A minibinder against UDP-3-O-acyl-N-acetylglucosamine deacetylase

The target is UDP-3-O-acyl-N-acetylglucosamine deacetylase from Pseudomonadota, an enzyme of lipid A biosynthesis.

Target sequence: MIKQRTLKRIVQATGVGLHTGKKVTLTLRPAPANTGVIYRRTDLNPPVDFPADAKSVRDTMLCTCLVNEHDVRISTVEHLNAALAGLGIDNIVIEVNAPEIPIMDGSAAPFVYLLLDAGYRRVELRQEICSH

Starting binder, 65 residues: DDRRDFDVDLPGGRRLRLRAELYNAEPISPDLIRRDYRMYSELIDKNGNRSYSESEVTLEYRRAQ

The predicted pose of the binder on its target:
């Protein structure tokens, strides 16, 4: 893709984790072209990134999660993933301070609103880093 | 304008109609504002079935330079 979308600004939201029952802070950050969708657990030291690609996805009876090569997981990504896909957001870093995305109202709607409220813009793919 | 209406296509042939109404805004610090919304949404699946939802959401906005 030559033209891609990312957020205009950083936004934060708080909610409750479905599995932990604790308050979770979600931070959404703009990202450069070709970053893709990256989930990041900041509750781990060092923080752990999860690229949101098809090979990392695991569906369970309770939720959808992403798993890395060390079997570290981030849970409850299905609603935010649906919102990102619906709005065509290509590049974003999604940080949470917990092993899960907050459940919010159990739907994609709060995430769609959050993304629309942040706004988004096109970013162009740089053709070559080392050209000329 | 504290009220916004949105109509968004979602994967799987679904459509989301969303209205968000701001009902409280509170400065937490010079760089942080908390906003409380009541959200009304209607999800229409690929078969036309409708699900209605009403919820409250708190968003925190950090001021960017």
């Amino acid at each position: 893709m030559i033209k891609q979308r990312t957020l205009k600004r950083i936004v934060q939201a708080t909610g409750v984790g479905l599995h932990t029952g604790k308050k979770v802070t979600l931070t959404l950050r703009p990202a450069p072209a070709n970053t893709g969708v990256i989930y990041r657990r900041t509750d781990l030291n060092p923080p752990v990134d999860f690229p949101a690609d098809a090979k990392s996805v695991r569906d369970t009876m309770l939720c959808t999660c992403l798993v890395n090569e060390h079997d570290v997981r981030i849970s409850t990504v299905e609603h935010l993933n649906a919102a990102l896909a619906g709005l065509g957001i290509d590049n974003i870093v999604i940080e949470v301070n917990a092993p899960e995305i907050p459940i919010m109202d159990g739907s994609a709607a709060p995430f769609v609103y959050l993304l629309l409220d942040a706004g988004y813009r096109r970013v162009e793919l740089r053709q070559e880093i080392c050209s000329h | 304008d504290d009220r916004r209406d949105f109509d968004v296509d979602l994967p799987g042939g679904r459509r989301l109609r969303l209205r968000a109404e701001l009902y409280n805004a509170e400065p937490i610090s010079p760089d942080l504002i908390r906003r409380d919304y009541r959200m009304y949404s209607e999800l229409i699946d690929k078969n036309g079935n409708r699900s209605y939802s009403e919820s409250e959401v708190t968003l925190e906005y950090r001021r960017a330079q």

The site on the target comprises a largely nonpolar helical surface (Ala82 to Leu87 and Ala108 to Asp117), a strand from Ile10 to Thr14, and loops carrying Arg9, Met104 and Asp105. The starting binder lays four strands across it. All structures and outcomes here are computed rather than measured, so every effect on binding is a prediction. Each step modifies the working design, the best binder up to that point.

1. M39L/S53H/Y61R is predicted to strengthen binding and becomes the working design. On the binder's fourth strand, Tyr61 lies against target Val11 and hydrogen-bonds to target Asp117. Arginine forms a salt bridge with that aspartate, which may outweigh its closeness to the target's positive Arg9. Binder Leu39 keeps methionine's contacts with target Pro110 and Tyr113, while His53 gives up serine's hydrogen bond to target Asp105. The gain belongs to the three edits jointly.

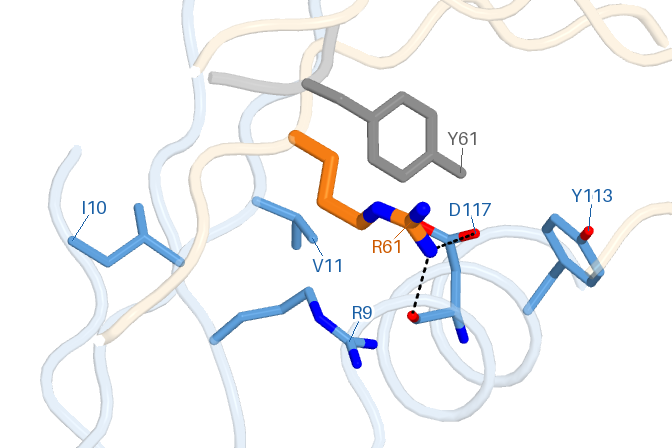
Y61R near target Arg9, Val11 and Asp117, with the old side chain gray, the new one orange and target residues blue. Throughout, dashed lines are the polar contacts of just the one model drawn; a bond that most other predictions lack is treated as absent in the text.

2. L18V/A64Y gives a poorer predicted binder and is dropped. Binder Leu18, on the second strand, rests against target Tyr113, while Ala64 sits in a loop with no lasting contact. The variant cannot be placed reliably on the target. Valine may be too short to reach the ring, but the bulky new tyrosine could also be responsible.

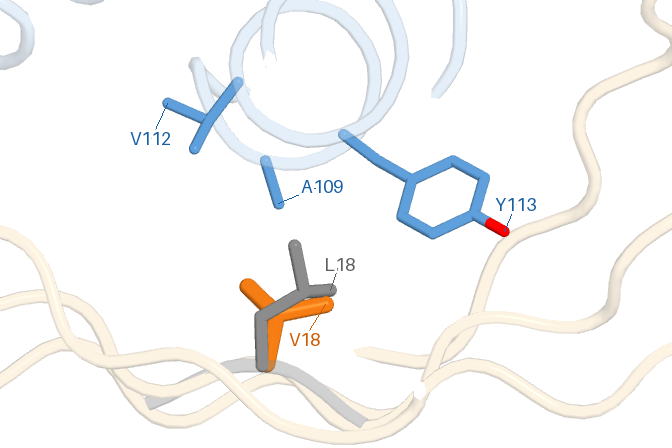
L18V beside target Ala109, Val112 and Tyr113.

3. R14K/L32Y/R61Q is predicted to weaken binding and is set aside. Binder Gln61 still hydrogen-bonds to target Asp117, but a neutral amide cannot form a salt bridge, a plausible cost. Binder position 14 loses a faint contact with target Ala82, and position 32 makes no steady contact as either residue.

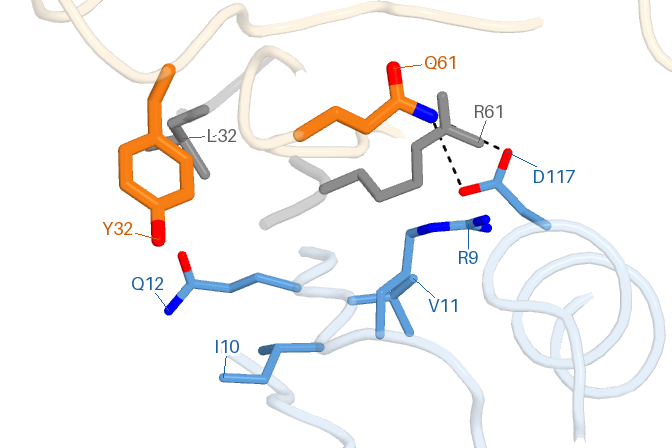
R61Q and L32Y, with target Arg9, Val11, Gln12 and Asp117.

4. R14V/R61D is a much poorer predicted binder, so both arginines stay. No dependable bound structure emerges. In the earlier arrangement, binder Asp61 would face target Asp117, suggesting that repulsion replaces the salt bridge. Binder Arg14 only grazes target Ala82, though its replacement may contribute too.

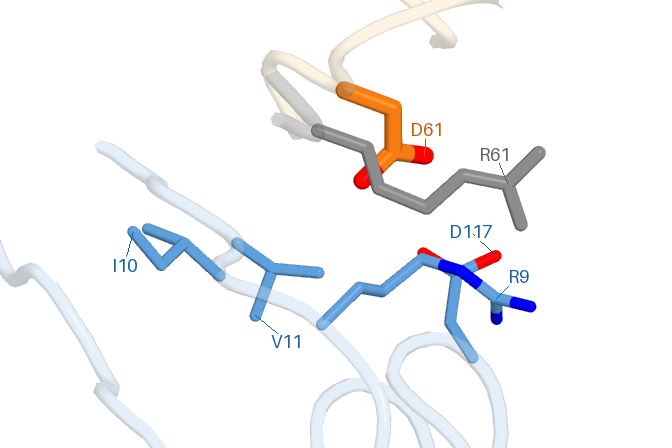
R61D laid onto the earlier design's pose, near target Arg9 and Asp117.

5. L32Y/R61M/R62H is expected to weaken binding and is not kept. Binder Met61 is long but uncharged, and only brushes target Arg9 and Asp117. Its neighbor at 62 loses a light touch on that same Arg9, and binder Tyr32 again finds no steady partner. The missing salt bridge is a likely factor, though it is not isolated.

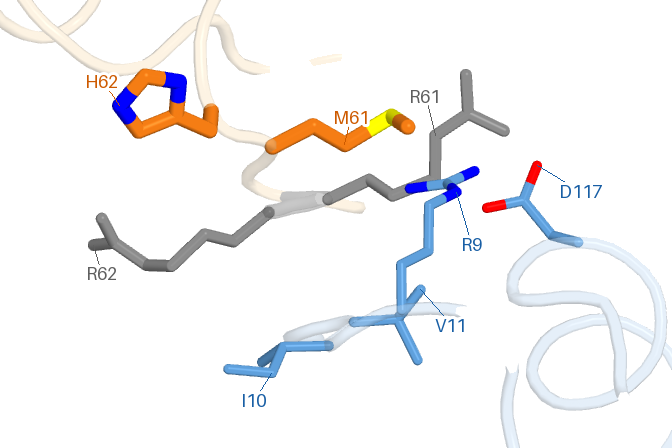
R61M and R62H beside target Arg9, Ile10, Val11 and Asp117.

6. L10D/Y37F is predicted to weaken binding greatly and is discarded. Binder Leu10, on the first strand, lightly touches target Ala82, Ala83, Gly86, Ala108 and Val112, a patch with no charged partner for a carboxylate. Binder Tyr37 leans on target Tyr113, and phenylalanine removes only its hydroxyl. Chemistry makes the aspartate the likelier cause, but the variant's placement is too uncertain to check.

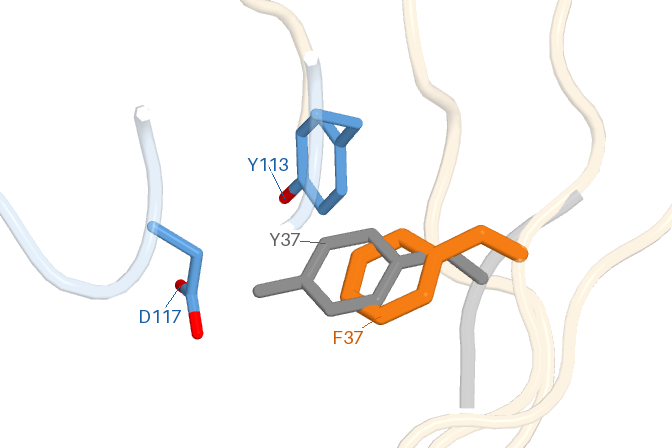
Y37F near target Tyr113 and Asp117.

7. P11A/R35I yields a poorer predicted binder, leaving the working design unchanged. The ring of binder Pro11 sits against target Ala82 and Ala85; alanine trades that packing for a backbone hydrogen bond with target Gly86. Binder position 35 has no steady contact before or after. Other contacts rearrange, with binder Val8 leaving target Leu87 and reaching Leu116, so proline may help seat the first strand.

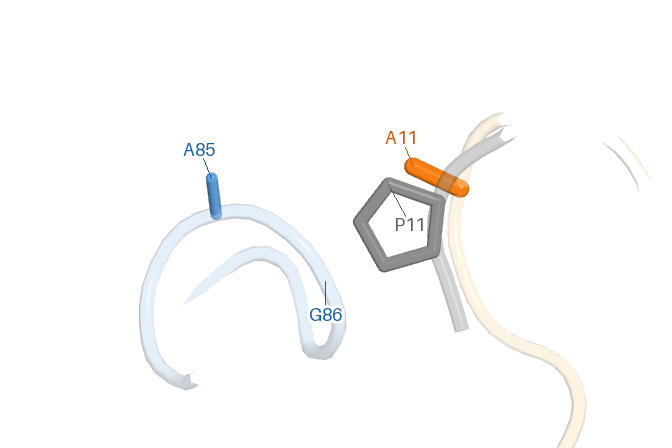
P11A near target Ala85 and Gly86, with the old binder laid onto the new pose.

8. R3W/L18F sharply weakens predicted binding and is rejected. Binder Arg3 has no regular partner on the target, whereas Leu18 meets target Tyr113. With no trustworthy model of the new complex, crowding by the rigid phenyl ring is only a guess. Both a smaller and a larger residue at 18 have now fared worse, each alongside another edit.

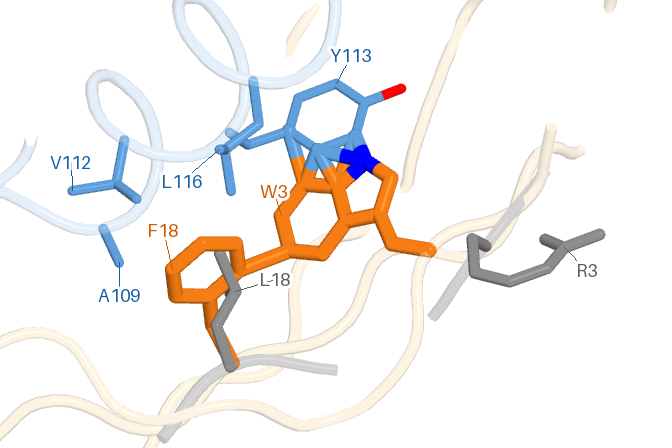
L18F and R3W, with target Ala109, Val112, Tyr113 and Leu116.

9. Y37V/L59M/R61Q leaves predicted binding about the same and is not adopted. Binder Val37 still meets target Tyr113, but Met59 exchanges leucine's contacts with target Ala13, Tyr113, Leu114 and Asp117 for Met104, and binder Gln61 lacks the salt bridge. The binder shifts, and its Glu60 gains a backbone hydrogen bond with target Thr14. New contacts in this position may offset the losses.

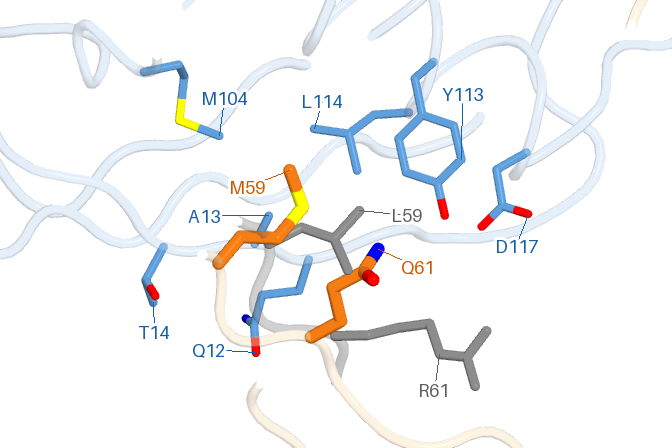
L59M and R61Q near target Thr14, Met104, Tyr113 and Asp117, with the old binder laid onto the new pose.

10. Y37V/L43E/R63E is a better predicted binder and is carried forward. In the binder's terminal loop, Arg63 has no steady contact, whereas the oppositely charged Glu63 forms a salt bridge with target Arg9. Binder Val37 stays on target Tyr113, and binder Arg35 gains a salt bridge with target Asp117, perhaps because valine leaves more room. Binder Glu43 makes no lasting contact. The two new charge pairs plausibly explain the gain.

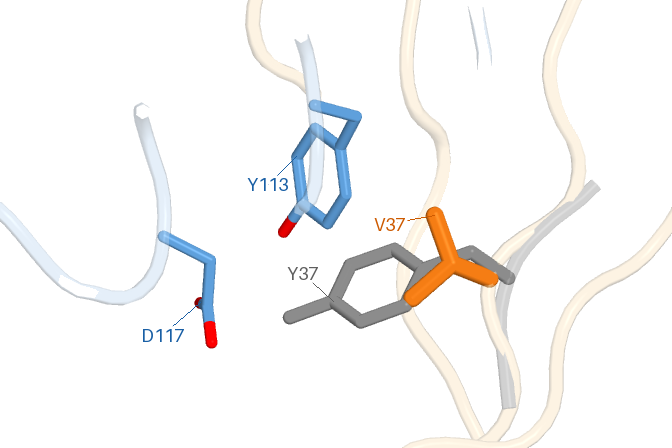
Y37V beside target Tyr113 and Asp117.

11. P11H/L39I is a far poorer predicted binder and is dropped. Binder His11 merely skims target Ala85 and Gly86, where proline nestled against Ala82 and Ala85. Binder Ile39 retains target Pro110 and Tyr113, but Val8 loses target Leu87 and Val112, and binder Arg35 loses its salt bridge. The disturbed first strand echoes step 7 and points toward the missing proline, without excluding an effect of isoleucine's branching.

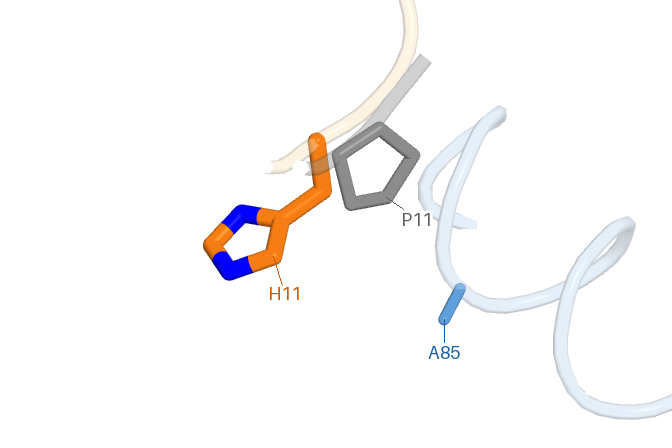
P11H beside target Ala85, with the old binder laid onto the new pose.

12. V57I/E60D is predicted to strengthen binding, and both fourth-strand edits are kept. Binder Asp60 preserves the hydrogen bond with target Gln12, which runs between backbones and needs no particular side chain. Binder Val57 lies against target Met104, while the larger isoleucine only brushes Met104 and Tyr113. Binder Arg61 adds packing against target Asp117 and a hydrogen bond to its backbone. The edited residues' own contacts do not explain the gain.

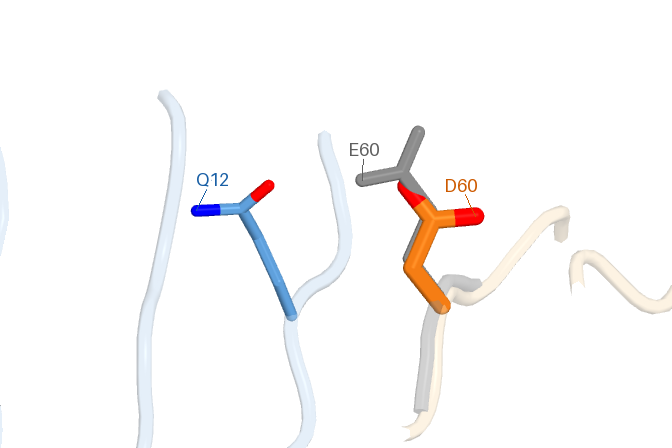
E60D next to target Gln12.

13. V37Y/R61Y/E63R, which restores three starting residues, weakens predicted binding and is not kept. Binder Tyr61 hydrogen-bonds to target Asp117 without pairing charges, and binder Arg63 loses hold of the like-charged target Arg9. Binder Tyr37 still meets target Tyr113, but the bridge from binder Arg35 disappears. Losing three salt bridges probably outweighs the contacts gained with target Val112 and Asp105.

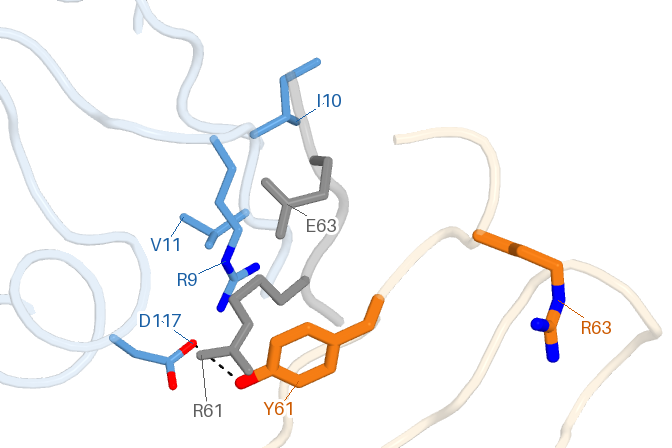
R61Y and E63R near target Arg9, Ile10, Val11 and Asp117.

14. F6Y/R35K gives a better predicted binder and becomes the working design. Binder Tyr6 keeps an aromatic ring on target Tyr113 and Leu116, and Lys35 keeps a positive charge paired with target Asp117. Elsewhere, binder Leu18, Ser55 and Ile57 gain packing on target Val112, Asp105 and Leu114, respectively. A closer overall fit may be the reason, with neither edit individually credited.

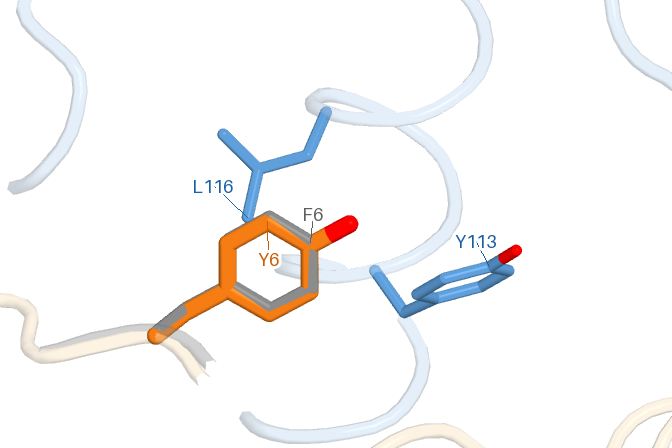
F6Y beside target Tyr113 and Leu116.

15. L39M/I57V/A64E is predicted to weaken binding and is set aside. Binder Met39 keeps leucine's partners, but the shorter Val57 meets target Met104 in place of Tyr113 and Leu114. Binder Ala64 by now rests on target Pro30, while glutamate only grazes that proline, Lys8 and Arg121. Reduced nonpolar packing at either position could account for the decline.

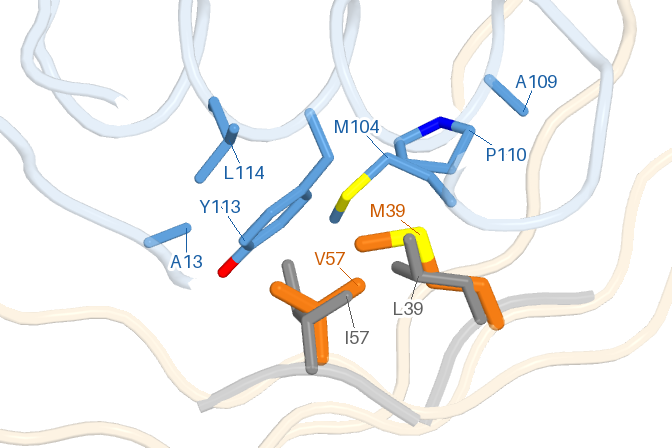
L39M and I57V among target Met104, Pro110, Tyr113 and Leu114.

16. H53S/E63R makes a poorer predicted binder and is discarded. Binder Ser53 regains its hydrogen bond to target Asp105 but gives up the histidine ring's packing on Asp105 and Ser107. Reversing the charge at binder position 63 again removes the salt bridge to target Arg9, and binder Ala64 leaves target Pro30. One hydrogen bond seems too little compensation.

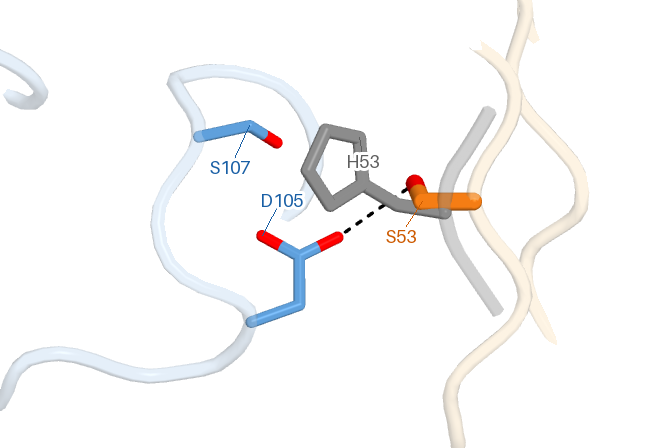
H53S near target Asp105 and Ser107.

17. K35R/L59S is expected to weaken binding, so the working design stands. Either basic residue at binder position 35 pairs with target Asp117. Binder Leu59 fits against target Tyr113, Leu114 and Asp117, whereas small, polar serine makes only glancing contacts. Binder Tyr6 and Leu18 also lose target Tyr113. The missing leucine bulk is the more likely cause.

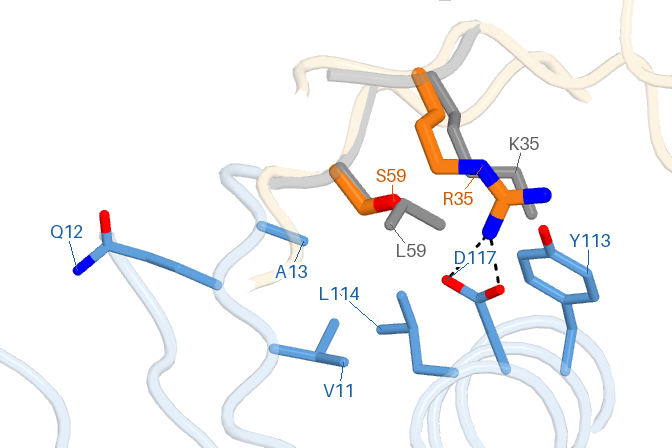
L59S and K35R near target Ala13, Tyr113, Leu114 and Asp117.

18. L10Y/S41N/L59D is predicted to weaken binding severely and is rejected. No reliable bound arrangement is found, so only the old contacts offer clues. Aspartate at binder position 59 would put a negative charge beside target Leu114 and Asp117. Binder Leu10 lightly touches the target patch around Gly86, and Ser41 brushes target Ser107 and Ala109; larger residues might crowd either spot.

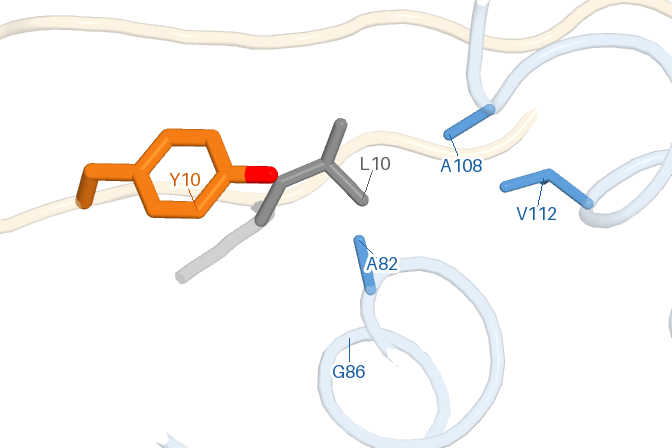
L10Y laid onto the earlier design's pose, near target Ala82, Gly86, Ala108 and Val112.

The best design is the one from step 14, carrying F6Y/R35K/Y37V/M39L/L43E/S53H/V57I/E60D/Y61R/R63E. It is a far better predicted binder than the start, and its interface is modeled with confidence.

Final sequence: DDRRDYDVDLPGGRRLRLRAELYNAEPISPDLIRKDVRLYSEEIDKNGNRSYHESEITLDRREAQ

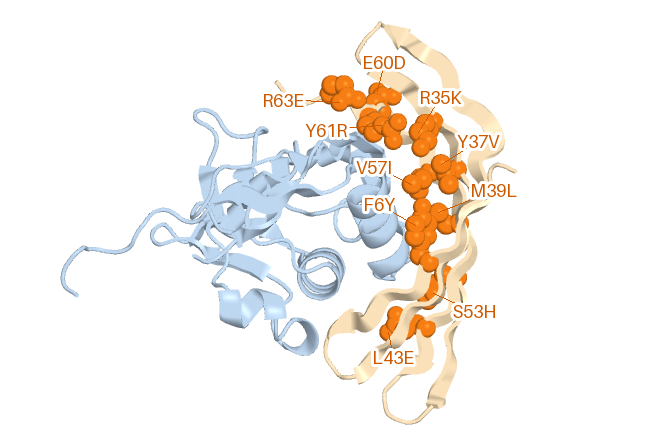
The whole final complex, with the target pale blue, the binder pale orange and side chains that differ from the start as orange spheres.

The predictions favor a binder with a nonpolar face centered on target Tyr113, supplied here by Tyr6, Leu18, Ala20, Val37, Leu39, Ile57 and Leu59. Binder Val8 and Leu16 extend that face, and Pro11 covers target Ala82 and Ala85. Along the fourth strand, binder His53 and Ser55 lie against target Asp105, while the backbones of binder Asp60 and Arg62 pair with target Gln12 and Ile10.

Around this core, the favored designs match charges: positive side chains at binder positions 35 and 61 for target Asp117, and a negative one at 63 for target Arg9. Since every step combines edits, preferences at single positions remain inferences. With that limit, the predictions argue against aspartate at binder positions 10, 59 or 61, a small polar residue at 59, arginine at 63, replacing Pro11, and changing the size of Leu10 or Leu18.